# A nanobody against an EFTu/EF1A C-terminal domain-containing protein

The target was a translation elongation factor EFTu/EF1A C-terminal domain-containing protein from Xanthomonadaceae.

Target sequence: MNPDVAIEVRFKTPDEGGRTKSIKAQTYSCPMLIDEEGYDCRLLLKGDEILLGERYVIDVKFMNADLVLPKLFVDKAISLWEGKIIATGRILRIYS

Starting nanobody, numbered sequentially: QVQLQESGGGLVQAGGSLRLSCAVSGSTLGIFRVGWYRQAPGKQREFVASIFSSGSTYYRDSVKGRFTISRDNAKNTVYLQMNSLKPEDTAVYYCNALAVKGVGVIKAYEYWGQGTQVTVSS

Co-folded model of the target and the binder:
């Protein structure tokens, strides 16, 4: 699977109103909030564990990349959403 | 553990050039990305340019074609060559590094320098 972007992102802790459990999966699907609008994406985790409160570089694939990529630029602020904002970060790299 | 030291700022006339340096030391982690950011008084800090360990580079649109980011691995130093400077480029310039650890999901550690002032007079 070829990623569309890499993000630098931190998942909020439970005290910050984030998730209560870490994430361990091959992929994790959620909307990414870009300018407060949600776009379905898939985080490519490769079976590794994402700990809450830690900062990560993660490759991301969008379900509809043609719609999303024109809205993005390096360092643009983004969030991840699960009925509430669970992570915040920025676009680090856009793959050609 | 990673330390960043900027140099090369100063006062320059519009149309002139400056080269900023960011010396990276103390790294026991792989340096994934080095970037330059700037902040003018009363404004938010903004991205200027970045270079990845792969050699890939990215630029803010307003500086593309005038600024060049490069790396000298032998000196562990990243440079920002700033040409055709404009008064709008006046800001404190900060070096930023992302160091990484791990395989697969990559933990990232962010480091900032203290900043160097660039002033472009008209």
């Amino acid at each position: 699977m070829n990623p569309d972007v890499a993000i630098e992102v931190r998942f909020k802790t439970p005290d910050e109103g984030g998730r209560t459990k870490s994430i361990k999966a091959q992929t994790y699907s959620c909307p990414m909030l870009i300018d407060e609008e949600g776009y379905d994406c898939r985080l490519l985790l490769k079976g590794d564990e994402i700990l809450l409160g830690e900062r990560y570089v993660i490759d991301v694939k969008f379900m509809n990349a043609d719609l999303v990529l024109p809205k993005l630029f390096v360092d643009k602020a983004i969030s991840l959403w699960e009925g509430k904002i669970i992570a915040t970060g920025r676009i680090l790299r856009i793959y050609s | 553990q990673v330390q960043l030291q900027e140099s090369g700022g100063g006062l320059v006339q519009a149309g002139g050039s400056l080269r900023l340096s960011c010396a990276v030391s103390g790294s026991t982690l792989g340096i994934f990305r080095v970037g330059w950011y700037r902040q003018a008084p009363g404004k938010q800090r903004e991205f200027v340019a970045s270079i990845f360990s792969s050699g890939s580079t990215y630029y803010r649109d307003s500086v593309k074609g005038r600024f060049t980011i490069s790396r000298d691995n032998a000196k562990n130093t990243v440079y920002l060559q700033m040409n055709s400077l404009k008064p709008e480029d006046t800001a404190v310039y900060y070096c930023n590094a992302l160091a990484v650890k791990g395989v697969g999901v990559i933990k990232a550690y962010e480091y900032w320098g203290q900043g160097t002032q660039v002033t472009v007079s008209s």

All structures and effects on binding described here were predicted by computation, and none was measured.

## CDR3 and the contacts flanking it

The first variant, I106K, was strongly favored by the calculation and became the working design. Both isoleucine and lysine made a backbone-to-backbone hydrogen bond with target V57. Elsewhere in CDR3, V100 came to rest against V57, and the G104 backbone gained a hydrogen bond to target D48. The lysine side chain added no contact, so any benefit was probably indirect.

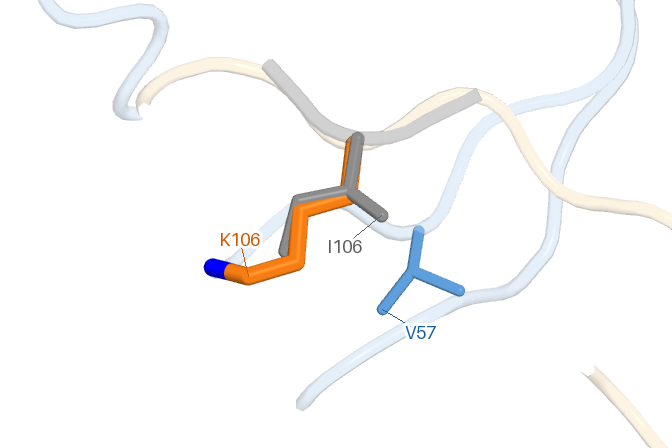
I106K beside target V57, with the old side chain in gray, the new one in orange and target residues in blue. In every panel, a dashed line is a polar contact in that particular model; some don't hold up in repeat predictions, and the text doesn't count them.

E110Q was expected to reduce affinity greatly. The glutamate had formed salt bridges with target R55 and R90, whereas glutamine kept only a hydrogen bond to R90. Since the two side chains are similar in size, the negative charge was probably what mattered.

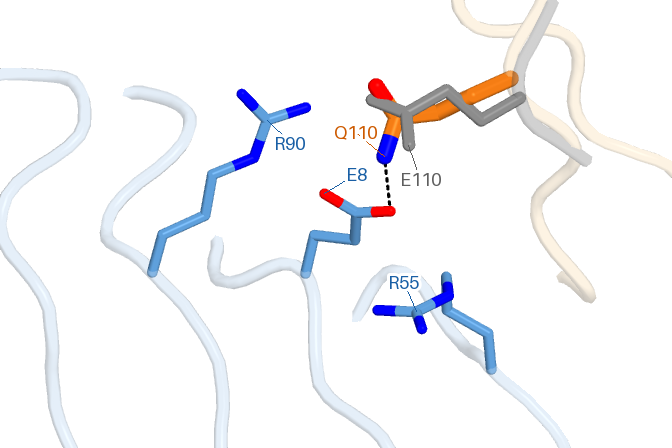
E110Q with target E8, R55 and R90.

The calculation strongly disfavored Y58L/L98E. In CDR2, Y58 had lain against target V74 and R93 and hydrogen-bonded to the I94 backbone, while L98 in CDR3 had touched target L92. The variant could not be placed reliably. A charge beside that leucine might have been costly, but the two substitutions could not be judged separately.

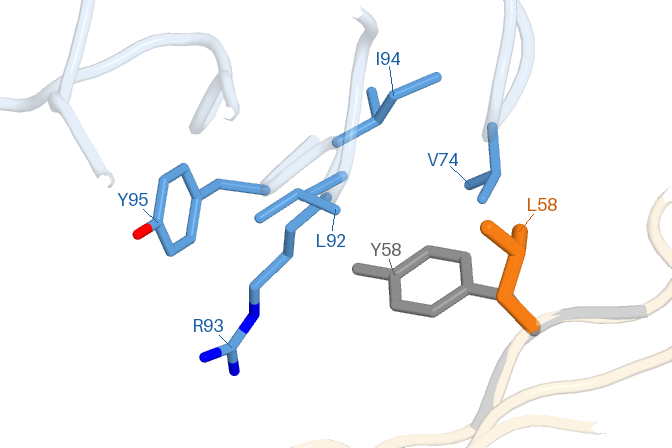
Y58L, laid onto the earlier design's pose, with target V74, R93 and I94.

K106L/K107N was also expected to reduce affinity sharply. L106 kept the backbone bond to target V57. N107 still touched target Y56, but offered only a hydrogen bond to E54 where lysine had made a salt bridge. G104 also lost its bond to target D48. Either the weaker pairing or the return of a hydrophobic residue at 106 could have been responsible.

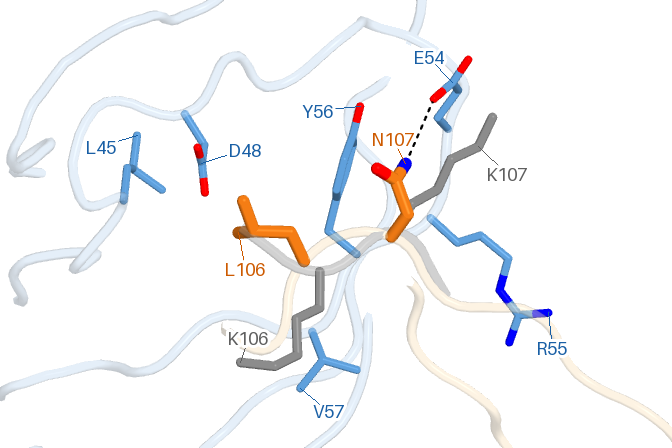
K106L/K107N with target D48, E54, Y56 and V57.

G104D/A108G was heavily disfavored by the calculation, and its binding geometry was uncertain. G104 had bonded through its backbone to target D48, so aspartate there risked repulsion. A108 had fitted against target R55 and Y56 while pairing with the R55 backbone, an arrangement that a flexible glycine might have loosened.

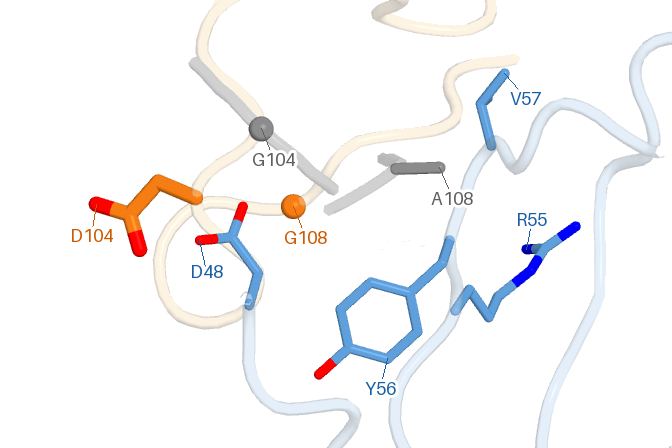
G104D/A108G, laid onto the earlier design's pose, with target D48, R55 and Y56.

## The CDR loops around target Y56, V57 and L92

F32S/R33I, in CDR1, was expected to reduce affinity. F32 had leaned on target V57, but serine found no lasting partner. I33 kept the arginine's contact with target L92 and removed a positive charge near R90, while binder F52 lost touch with L92. The lost hydrophobic contacts may have outweighed any relief from repulsion.

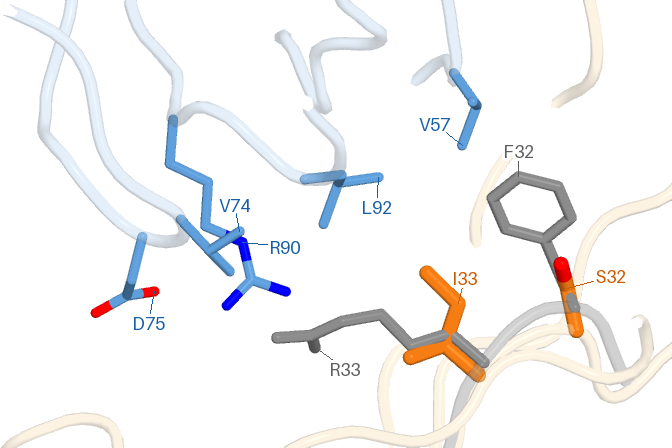
F32S/R33I with target V57, R90 and L92.

The calculation came out strongly against V105H/K107Y. V105 had nestled among target L45, D48, I50 and Y56, with a backbone bond to D48. Histidine is larger and more polar, and may have suited that mostly hydrophobic site poorly. Tyrosine at 107 could not replace the salt bridge to target E54. No dependable model of the complex emerged to test either explanation.

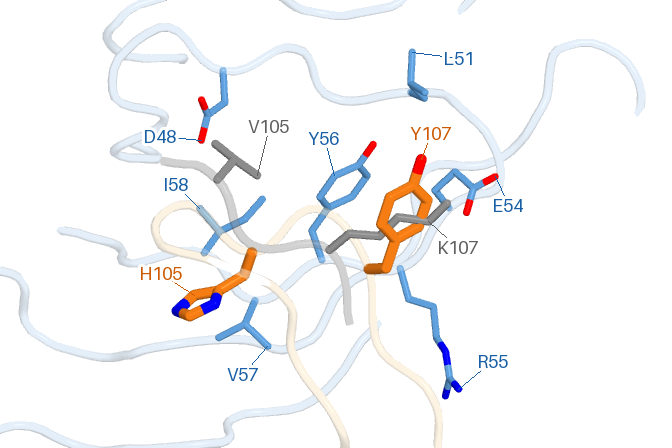
V105H/K107Y with target D48, E54 and Y56.

For Y58K/G104F, a large reduction in affinity was expected. F104 kept the backbone bond to target D48 and added side-chain contact with K46 and D48. K58, however, held none of the tyrosine's contacts, and binder F32 and F52 lost theirs too. Lysine near target R93 was a plausible cause, though it was not tested alone.

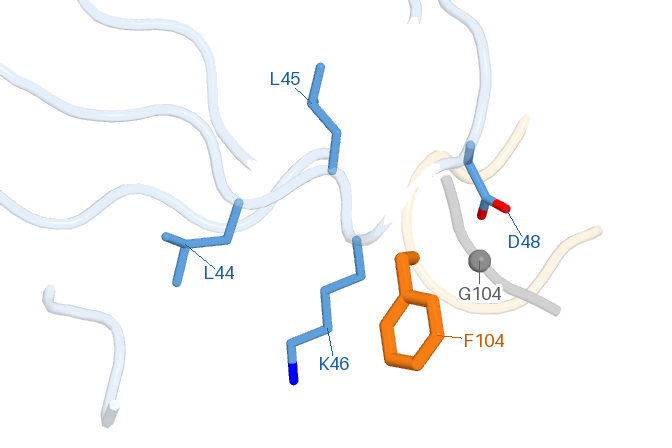
G104F with target L45, K46 and D48.

F32R was strongly disfavored by the calculation. Like serine, arginine failed to keep the contact with target V57, and the G104 bond to target D48 disappeared as well. This suggested that position 32 needed a nonpolar side chain.

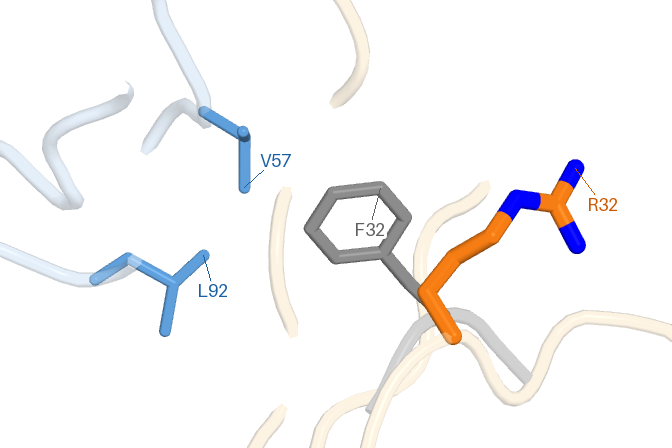
F32R with target V57 and L92.

A108L was expected to reduce affinity substantially, and left no trustworthy binding geometry. The alanine had sat directly against target R55 and Y56, where the two backbones paired. There was probably too little room for leucine.

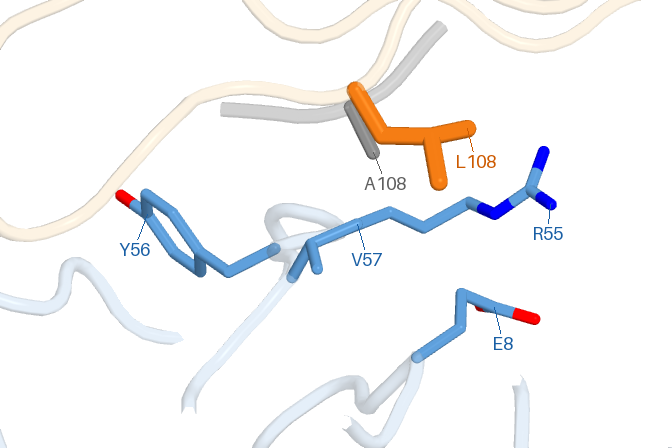
A108L with target R55, Y56 and V57.

S54G/K107D, too, was strongly disfavored by the calculation and could not be positioned with confidence. Glycine removed the hydroxyl of binder S54, which had hydrogen-bonded to target R93. Aspartate reversed the charge that had paired with target E54. Both changes could have contributed.

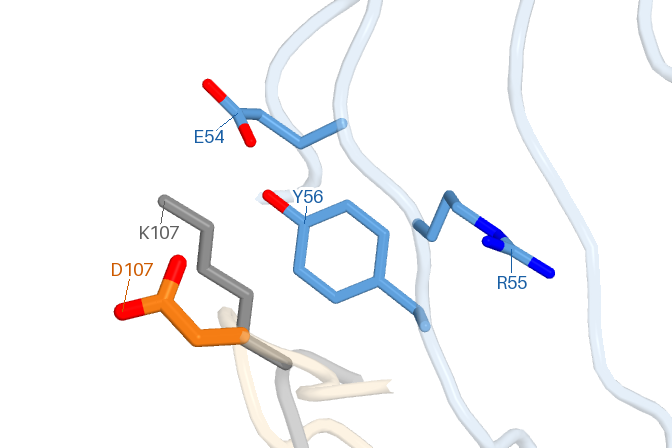
K107D, laid onto the earlier design's pose, with target E54, R55 and Y56.

## CDR2 and its neighbors at target L92 and R93

Y58D was expected to leave affinity about unchanged, and the working design kept its tyrosine. Aspartate still touched target V74 but lost the contact with R93 and the bond to the I94 backbone. The ring was thus apparently dispensable. A negative charge near R93 may have compensated, although no salt bridge appeared.

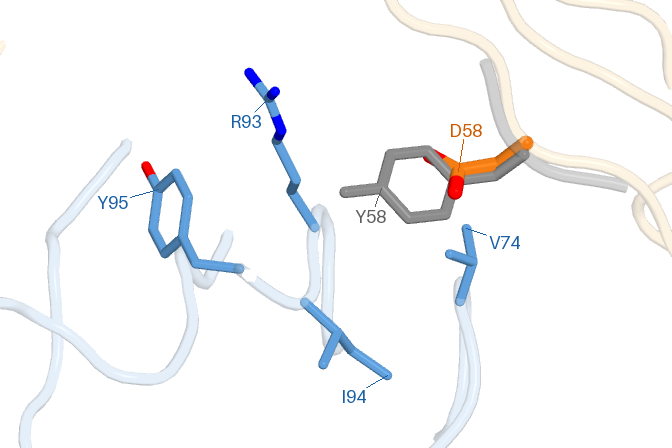
Y58D with target V74, R93 and I94.

F32L/S54D was expected to enhance affinity greatly, and it became the working design. Leucine preserved the hydrophobic contact with target V57, although binder V100 lost its own. D54 turned the serine's hydrogen bond with target R93 into a salt bridge. That pairing was the more obvious explanation, but neither substitution was tried alone.

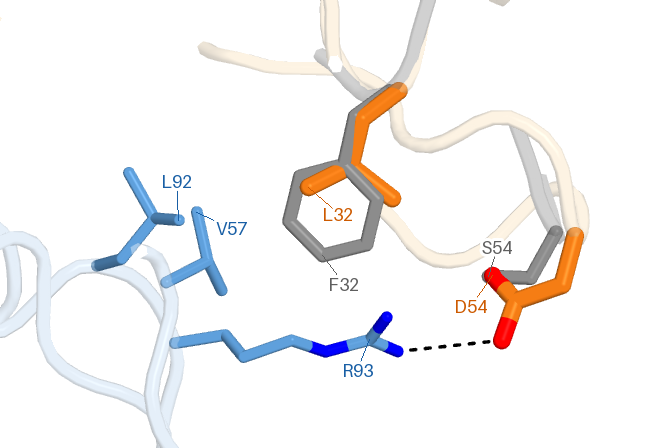
F32L/S54D with target V57, L92 and R93.

The calculation markedly disfavored R33Q/F52R. Q33 retained contact with target L92 and shed the charge near R90. F52 had covered target L92 and R93, whereas R52 bonded to the L92 backbone and brought a positive charge up against R93. Binder S56 and Y58 both lost their hydrogen bonds to R93, suggesting that the new arginine disturbed this cluster.

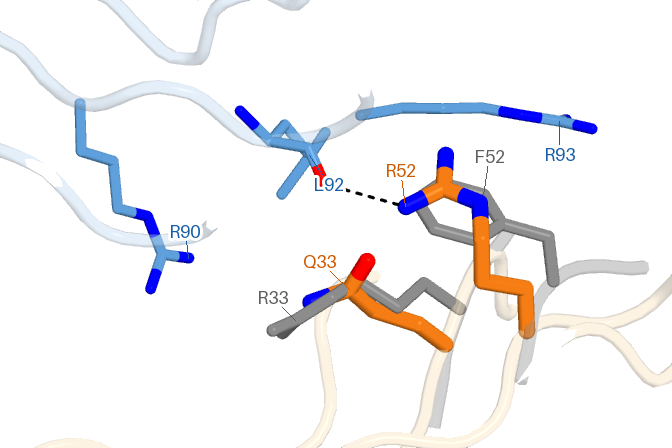
R33Q/F52R with target R90, L92 and R93.

A large drop in affinity was also expected for F52L/L98W. Both original side chains had touched target L92, and neither replacement did. L52 reached only R93, while the bulky W98 lay against target E8 and R55. Hydrogen bonds from binder Y37 to target R90, and from binder S56 and Y58 to R93, vanished. Hydrophobicity apparently was not enough without the right shape.

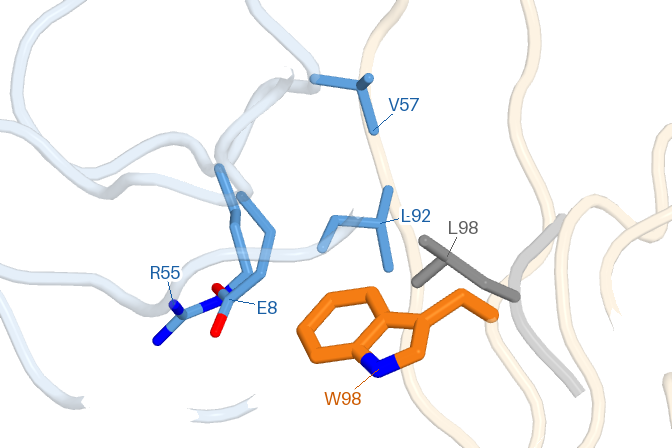
L98W with target E8, R55 and L92.

## CDR3 along target K46, D48 and V57

K106I, which restored the starting residue, was disfavored by the calculation. The backbone bond to target V57 persisted, so the contacts did not explain the difference. The result nevertheless agreed with the earlier preference for lysine.

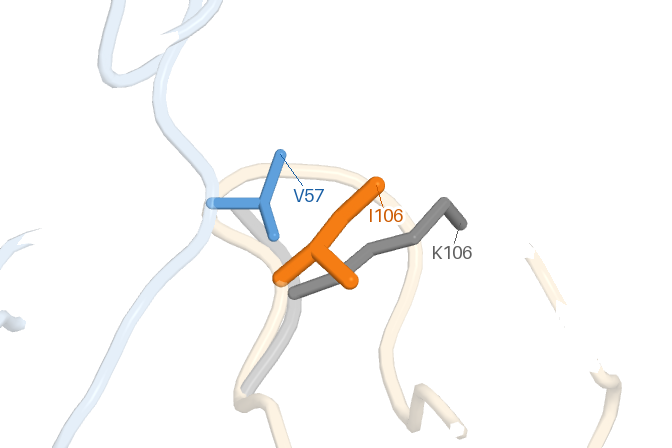
K106I beside target V57.

V103T/G104Y was expected to enhance affinity and was carried forward as the working design. V103 had only grazed target D48, and G104 by now made little contact with K46 or D48. T103 hydrogen-bonded to D48, while Y104 lay against both residues and made a backbone bond to D48. Together they seemed to anchor this part of the loop, although binder K107 lost some close contact with target E54.

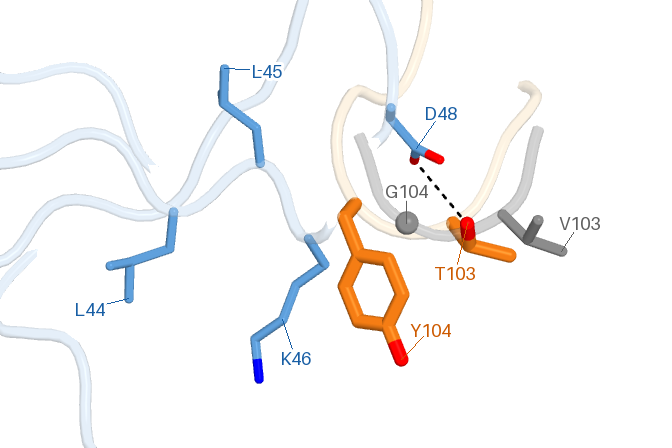
V103T/G104Y with target L45, K46 and D48.

The calculation neither favored nor disfavored R33K/K106Q, so the working design stood. K33, like arginine, touched target L92 and kept a positive charge near R90. Q106 retained the backbone bond to target V57. Unless the two effects canceled, position 106 may have needed polarity more than charge.

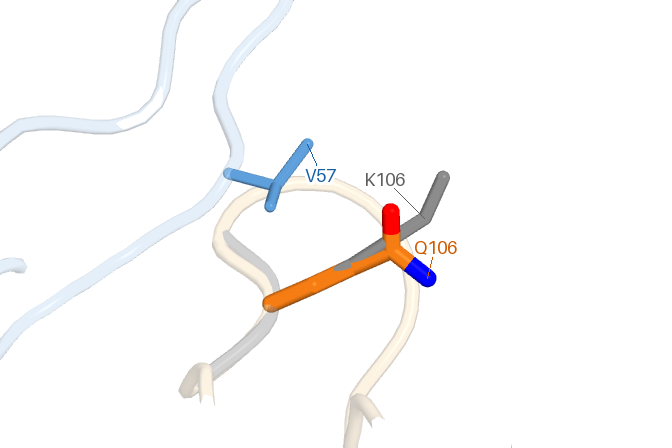
K106Q beside target V57.

Y104L was expected to reduce affinity. Leucine still touched target K46 and D48, but its backbone bond to D48 was missing, as was the bond from binder T103. The tyrosine may have held the loop in a position that allowed both.

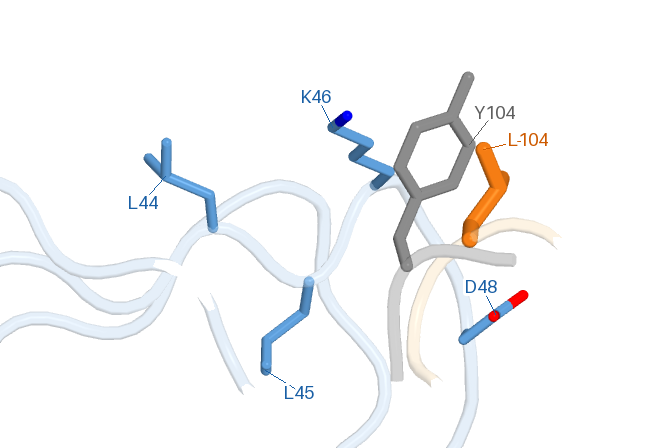
Y104L with target L45, K46 and D48.

## The complete interface

The best design carried F32L/S54D/V103T/G104Y/I106K. The calculation strongly favored it over the starting nanobody and modelled its interface with confidence.

Final sequence: QVQLQESGGGLVQAGGSLRLSCAVSGSTLGILRVGWYRQAPGKQREFVASIFSDGSTYYRDSVKGRFTISRDNAKNTVYLQMNSLKPEDTAVYYCNALAVKGTYVKKAYEYWGQGTQVTVSS

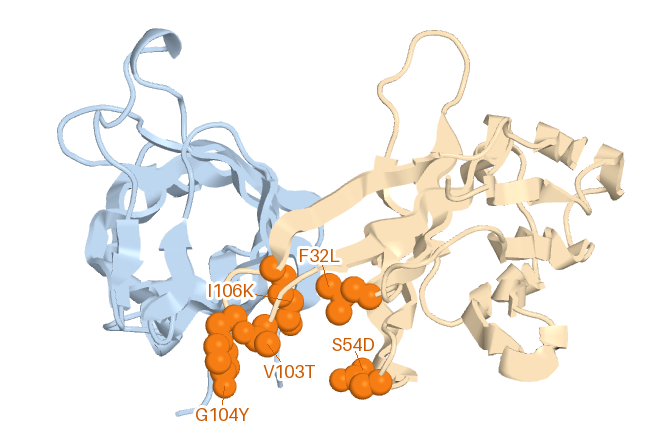
The whole final complex, with the target in pale blue, the binder in pale orange and side chains that differ from the start as orange spheres.

The predictions favored a CDR3 that paired its backbone with target R55 and V57, with a small alanine at 108 and a polar residue, lysine or perhaps glutamine, at 106. Binder E110 needed its negative charge for target R55 and R90. Around target D48, the favored combination was a hydrogen-bonding T103, an aromatic Y104 and a compact, hydrophobic V105. K107 complemented target E54, although its replacements, like that of V105, were only tested alongside other substitutions.

On the neighboring surface, the predictions favored a nonpolar residue at 32 against target V57, with F52 and L98 covering target L92. Target R93 was well served by acidic D54 and by hydrogen bonds from S56 and Y58, though position 58 also tolerated aspartate. Framework Y37 and F47 contacted the region around target D75 and were never varied.

The calculations argued against neutralizing 110, enlarging 108, or placing isoleucine at 106 or arginine at 32. Less directly, they also argued against stripping hydrophobic cover from target L92 and against setting like charges beside target D48, E54 or R93.